# Fitting a minibinder to a helical face of VapD

The surface covered by this binder centres on one helix of the endoribonuclease VapD homolog from *Helicobacter pylori*. Alanine, valine, threonine and isoleucine side chains line the helix, with polar and charged residues around it. The binder is a helical protein of 90 residues.

Target sequence: MYAVTFDLDTNCLNENAVNLSKVYSDIRKFMEQHGFKWQQGSVYFGDETINAVTCVATVQILAKQIPSFAVCVKDVRMLKIEENNDLMPAIKIVL

Starting binder sequence: SKRARKRRLVRDAKIEFIDVIANITMDDAEAFYKRAAYVFRDPEPLRKSAKRGYNLVKQIKKEYTDEEKEVFKKTAKKFVKQEKADLLAQ

Here is the predicted structure of the unmutated complex.
């Protein structure tokens, strides 16, 4: 499975008069239309249609269609995930 | 067995899907994915993947400059090699 993570510079967004909630909403709509599902923050998981090549193309088209993402993003990563394990049970034992 | 043959067909189709974008023109890639989406009605995951490729190639043709297409192809070739190795190791 492939995932995309990114880090937006909030100072850059403010300097460009971009609403933070709006840009995250716009990115989420775009990513969900392109075979990704929002997980948390700026983390998106690709479905079974996503390979490395389609992931690269999706990020490039995102940057072209949402210029504030392109201007203000500090970091963007494509991650190949072998396992996704839920650790909430491990935390509950220490509460 | 039928299951083993189907798994090899799916693997080989996935390899071809990732090769096409990196190695041929955007016009030929569009035609390929359009045909593949029609041919691979079963299994449904291959049909969905072909449709994804078709729609992305259409967007690339519409929105990318020639220079941006070349940068995309160079980047894609790097990741195609890694993904093919993973698929063949299965």
């Amino acid at each position: 499975m492939y995932a995309v993570t990114f880090d937006l510079d909030t100072n850059c967004l403010n300097e460009n008069a971009v609403n933070l909630s709006k840009v995250y909403s716009d990115i989420r709509k775009f990513m969900e239309q392109h075979g990704f599902k929002w997980q948390q923050g700026s983390v998106y998981f690709g479905d079974e249609t996503i390979n490395a090549v389609t992931c690269v193309a999706t990020v490039q088209i995102l940057a072209k269609q949402i210029p504030s993402f392109a201007v203000c993003v500090k970091d963007v990563r494509m991650l190949k995930i072998e396992e996704n394990n839920d650790l909430m049970p491990a935390i509950k034992i220490v509460l | 067995s039928k299951r083993a043959r189907k798994r090899r067909l799916v693997r080989d189709a996935k390899i071809e899907f990732i090769d096409v974008i990196a190695n041929i023109t955007m016009d030929d890639a569009e035609a390929f994915y359009k045909r593949a989406a029609y041919v691979f009605r079963d299994p449904e995951p291959l049909r969905k993947s072909a449709k994804r490729g078709y729609n992305l190639v259409k967007q690339i043709k519409k929105e990318y400059t020639d220079e941006e297409k070349e940068v995309f192809k160079k980047t894609a070739k790097k990741f195609v090699k890694q993904e093919k190795a993973d698929l063949l190791a299965q």

Nothing here is measured in an assay: the structures and all effects on binding are a model's predictions. Each trial mutates the best design so far, called the parent, and is judged against it. All mutations are in the binder.

## Trial 1: I18Q

I18Q is worth a look because it is predicted to impair binding. In the binder's first helix, I18 rests against target N51. Glutamine keeps that contact and reaches target V53, but forms no steady hydrogen bond, while binder F72 and T75 lose touch with target V56. A polar amide may be poorly suited to this partly nonpolar site. The parent keeps I18.

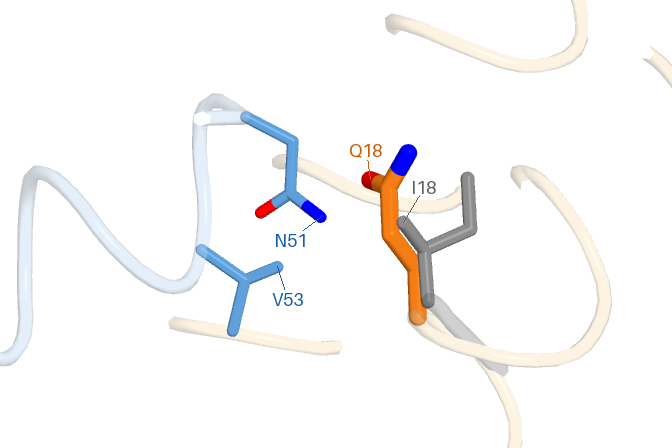
I18Q beside target N51 and V53, with the old side chain gray, the new one orange and target residues blue. Each close-up shows one of several predicted models, with close polar atoms joined by dashes; some don't hold up in repeat predictions, and the text doesn't count them.

## Trial 2: Y33F+Y64F

Computationally, the binder carrying Y33F+Y64F binds far better than the parent. Each mutation removes a hydroxyl group. Position 33, in the second helix, has no steady target contact with either ring. Position 64, in a loop, gives up its hydrogen bond to target Q60 but still lies against target Q60, I61 and K64. Nearby, binder I60 now meets target I61, and binder Q59 and E68 gain hydrogen bonds.

A wholly nonpolar ring may suit this patch better, although the paired change cannot show which mutation is responsible. Both are carried forward.

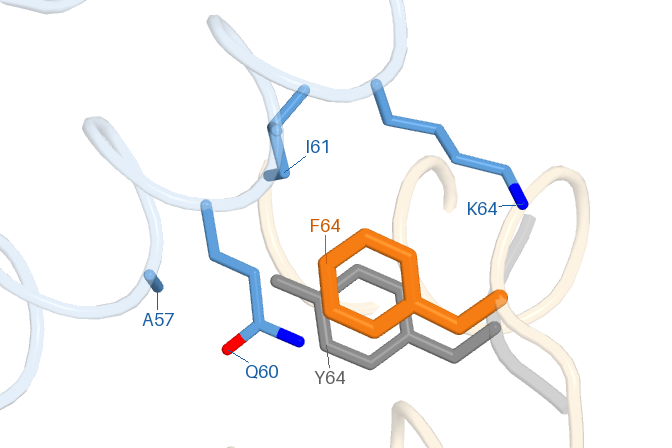
Y64F with target A57, Q60, I61 and K64.

## Trial 3: A76V

The predicted effect of A76V on binding is negligible. In the fourth helix, A76 touches target V53, and the larger valine also reaches target V56. Elsewhere, some contacts appear while binder R52 and Q59 lose others. There seems to be room for valine but no net reward, and A76 stays.

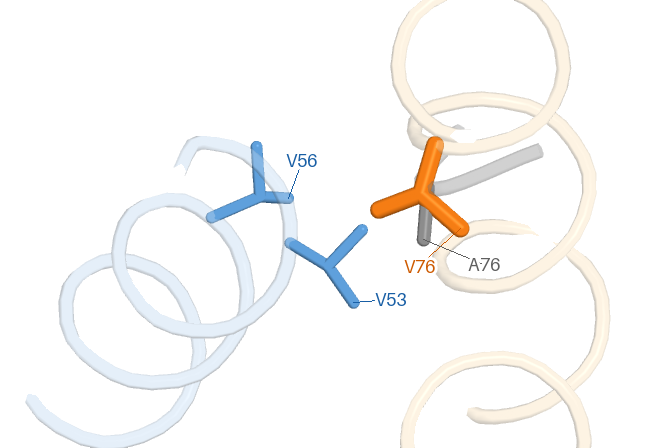
A76V next to target V53 and V56.

## Trial 4: F64L

F64L merits attention because it weakens modelled binding. Leucine still meets target Q60 and K64 but no longer reaches I61, and neighbouring binder E63 loses its backbone hydrogen bond to target K64. Since both side chains are hydrophobic, the ring's size and flat shape probably matter. The parent retains F64.

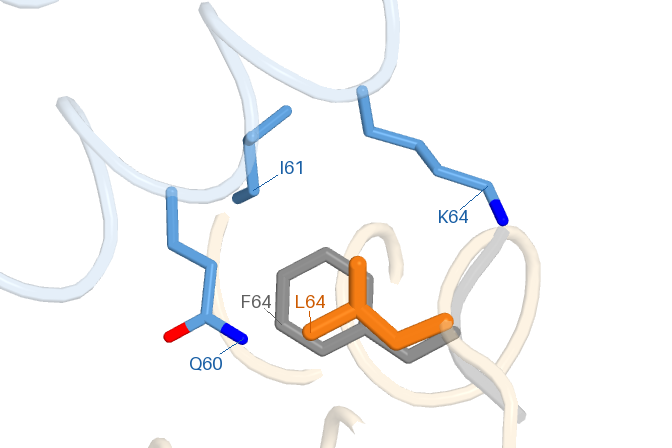
F64L with target Q60, I61 and K64.

## Trial 5: F72T

In the model, the F72T binder binds far less favorably than the parent. From the fourth helix, F72 covers target V56 and A57. Threonine leaves both and instead forms a hydrogen bond to target Q60. That bond apparently cannot repay the loss of buried nonpolar surface at the centre of the interface, so F72 stays.

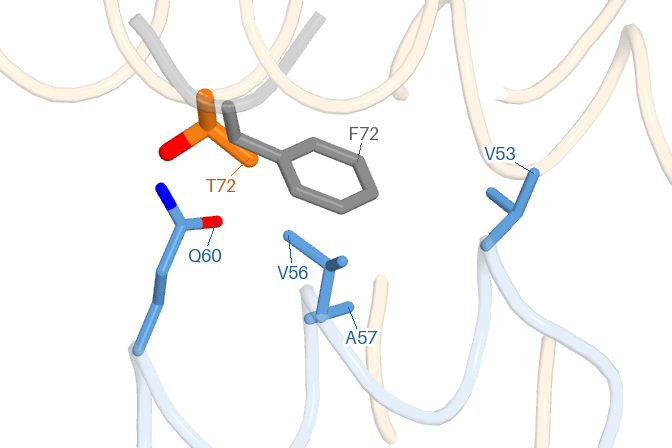
F72T facing target V53, V56, A57 and Q60.

## Trial 6: R52N

For R52N, the computed effect on binding is essentially nil. In the third helix, R52 hydrogen-bonds to target T49 and to the backbone of target Q33 and H34. Asparagine merely touches T49, while binder K48 gains a salt bridge to target D47. The new bridge may compensate, or the arginine's bonds may be worth little more than bonds to water. The parent is unchanged.

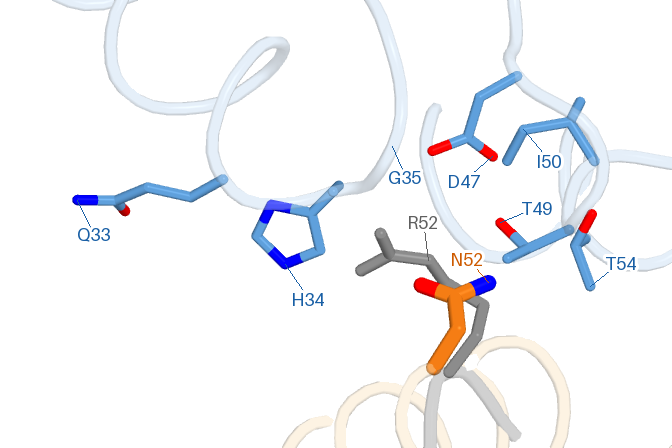
R52N among target residues including Q33, H34, D47 and T49.

## Trial 7: Q59G+E83M

Q59G+E83M is instructive because it is expected to impair binding. In the third helix, Q59 hydrogen-bonds to target H34 and Q65 and leans on target I61; glycine keeps none of these contacts. In the fourth helix, E83 hydrogen-bonds to target Y2 and the backbone of target A52, whereas methionine only nestles against target N51, A52 and V53.

Lost polar bonds at either site could be responsible, as could glycine's tendency to loosen a helix. Neither mutation is kept.

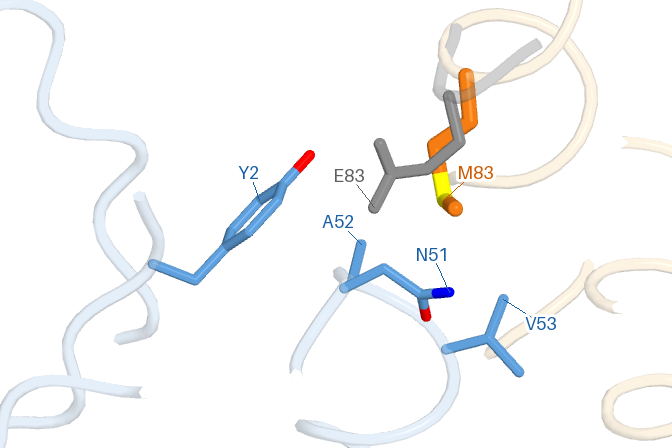
E83M with target Y2, N51, A52 and V53.

## Trial 8: D86M

Computationally, the D86M binder binds comparably to the parent. Near the end of the fourth helix, D86 forms a salt bridge with target K80. Methionine lies against the same lysine without pairing charges. A bridge at the rim, screened by water, may offer no more than this nonpolar contact does. D86 remains.

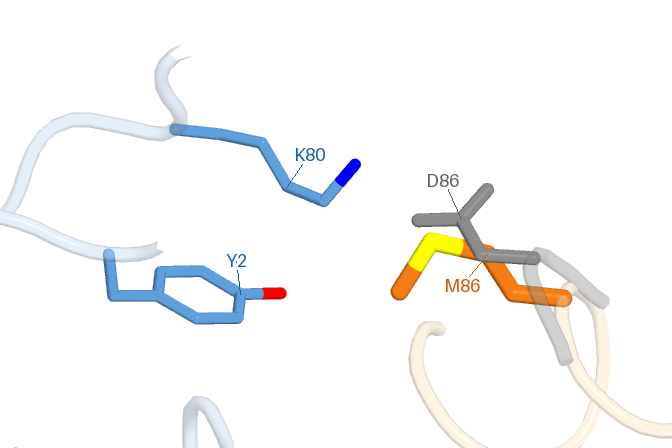
D86M near target Y2 and K80.

## Trial 9: K14R+F79A

The predicted effect of K14R+F79A on binding is strongly unfavorable. Position 14, in the first helix, makes no lasting target contact before or after. In the fourth helix, F79 spans target A52, V56 and M78, of which alanine reaches only A52. Uncovering this hydrophobic patch is the likelier cause, though F79A is not tested alone. Both mutations are dropped.

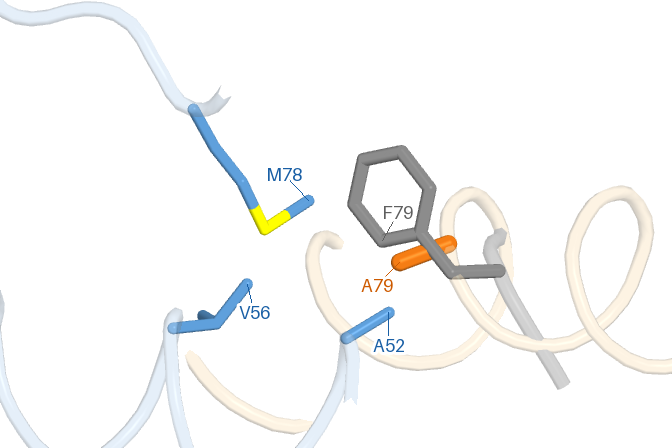
F79A with target A52, V56 and M78.

## Trial 10: F72D

F72D deserves a look because it is predicted to impair binding severely. The parent's ring sits on target V56 and A57, but the mutant cannot be placed reliably on the target, so its contacts are unknown. Burying a carboxylate here would presumably be costly. Together with F72T, this suggests that short, polar side chains cannot stand in for F72, which stays.

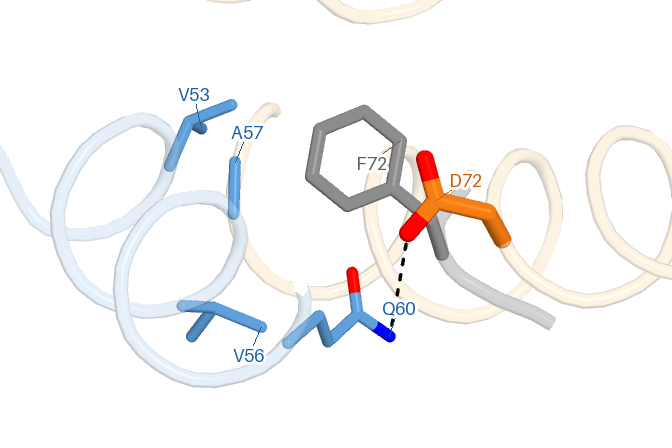
F72D shown with target V53, V56, A57 and Q60.

## Trial 11: E63Y

In the model, the E63Y binder binds about as well as the parent. At the end of the third helix, tyrosine gives up glutamate's hydrogen bond to target Q65 and rests against target K64. The backbone hydrogen bond to K64 survives, which may explain why the side chain matters little. The parent keeps E63.

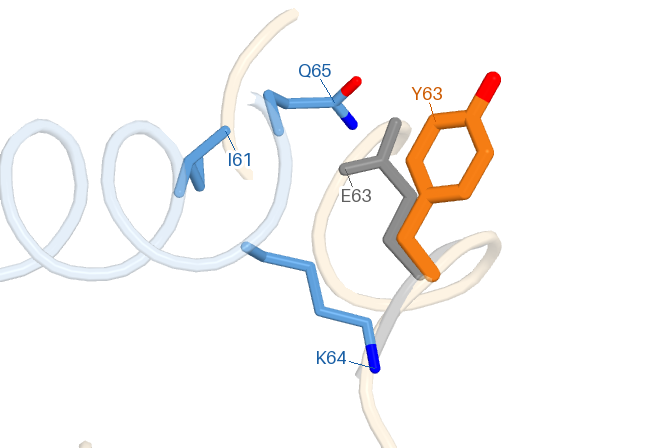
E63Y beside target I61, K64 and Q65.

## Trial 12: L56S

For L56S, the computed effect on binding is a large loss. From the third helix, L56 fits against target T54 and A57. Serine only grazes these residues and target I61, and binder Q59 loses its hydrogen bond to target H34. The small polar side chain probably leaves a gap where leucine excludes water. L56 is retained.

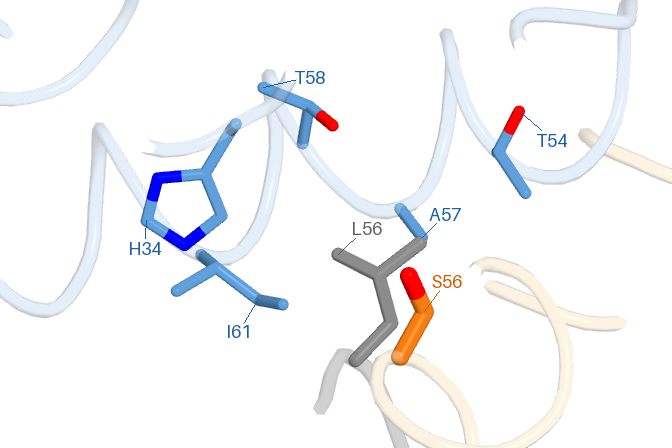
L56S opposite target H34, T54, A57, T58 and I61.

## Trial 13: V57I+K84L

V57I+K84L is notable because it sharply weakens predicted binding. Neither position 57, in the third helix, nor position 84, in the fourth, touches the target steadily in either design. Elsewhere, target V53 trades its contact with binder I21 for one with binder F33, and binder K48 loses its salt bridge to target E48. The binder's helices may shift, but the contacts do not explain so large an effect. The pair is discarded.

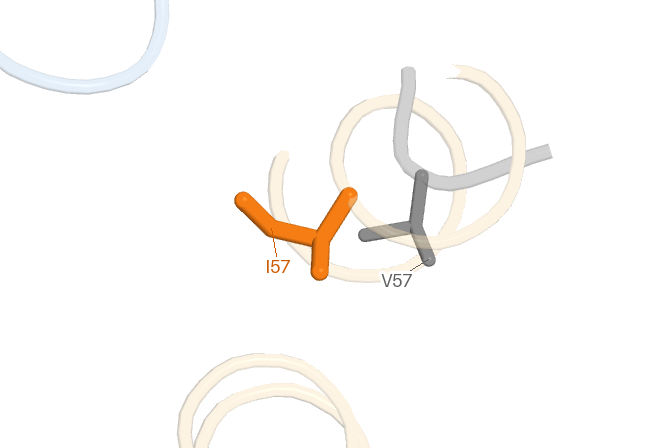
V57I, with no target residue close enough to be drawn.

## Trial 14: I21L+G53N

Computationally, the binder carrying I21L+G53N binds slightly better than the parent. In the first helix, I21 touches only target V53, while leucine extends to target T54 and A57 as well. In the third helix, the new N53 just brushes target T54, where glycine has no steady contact. Broader coverage by leucine or a firmer helix without glycine could each account for the small gain. Both mutations enter the parent.

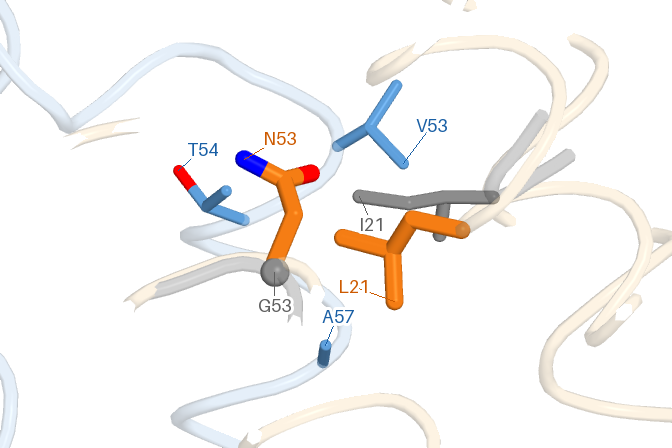
I21L+G53N with target V53, T54 and A57.

## Trial 15: I24G

The predicted effect of I24G on binding is slightly favorable. This loop position makes no steady target contact with either residue. Binder A22 now meets target V53 and binder Q59 regains a hydrogen bond to target Q65, although binder L21 leaves target A57. The effect seems indirect, perhaps because a more flexible loop lets the first helix settle differently. I24G is kept.

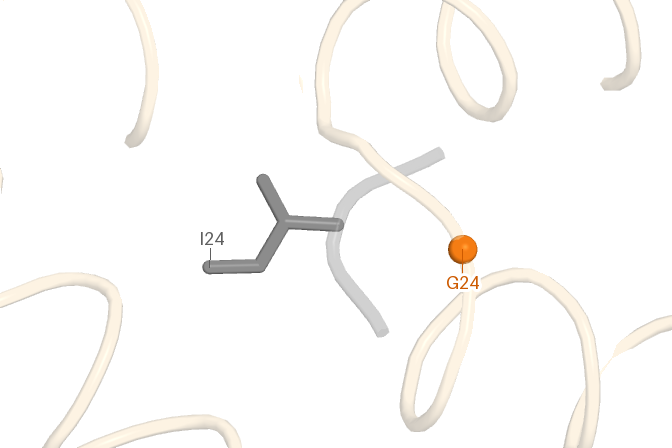
I24G, with the old binder laid onto the new pose and no target residue near enough to be drawn.

## What this target wants from a binder

The best design overall carries I21L+I24G+Y33F+G53N+Y64F. It is predicted to bind far better than the starting design, and its interface is modelled with confidence.

Final binder sequence: SKRARKRRLVRDAKIEFIDVLANGTMDDAEAFFKRAAYVFRDPEPLRKSAKRNYNLVKQIKKEFTDEEKEVFKKTAKKFVKQEKADLLAQ

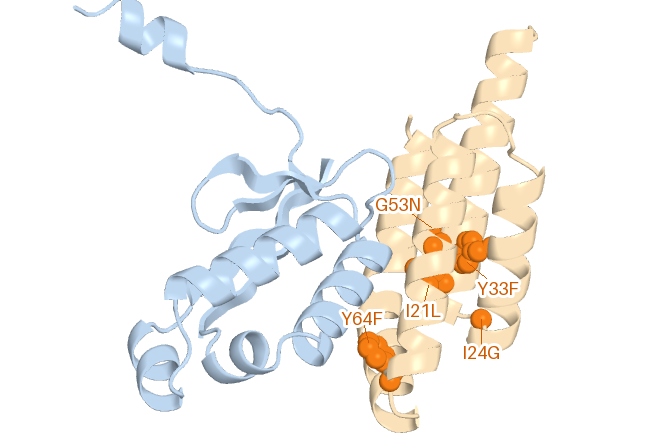
The whole final complex, with the target pale blue, the binder pale orange and side chains that differ from the start as orange spheres.

The predictions favor large hydrophobic side chains along the target helix. Binder L56 covers target T54 and A57, binder F72 covers target V56 and A57, and binder F64 reaches target I61 where leucine falls short. Binder F79, over target A52, V56 and M78, probably belongs in this group, though its evidence comes from a paired mutation. The same caution applies to the preferences for phenylalanine over tyrosine at binder position 64 and for leucine at position 21.

Around this core, the predictions favor isoleucine over glutamine at binder position 18, retention of the hydrogen-bonding binder residues Q59 and E83 (tested only together), and, slightly, glycine at loop position 24. Binder R52, E63, A76 and D86 each tolerate the one replacement tried.

The changes to avoid are those that put a small or polar side chain in the hydrophobic core, even when a hydrogen bond is gained. Positions away from the target also need care, since V57I+K84L carries a large predicted cost without any steady contact of its own.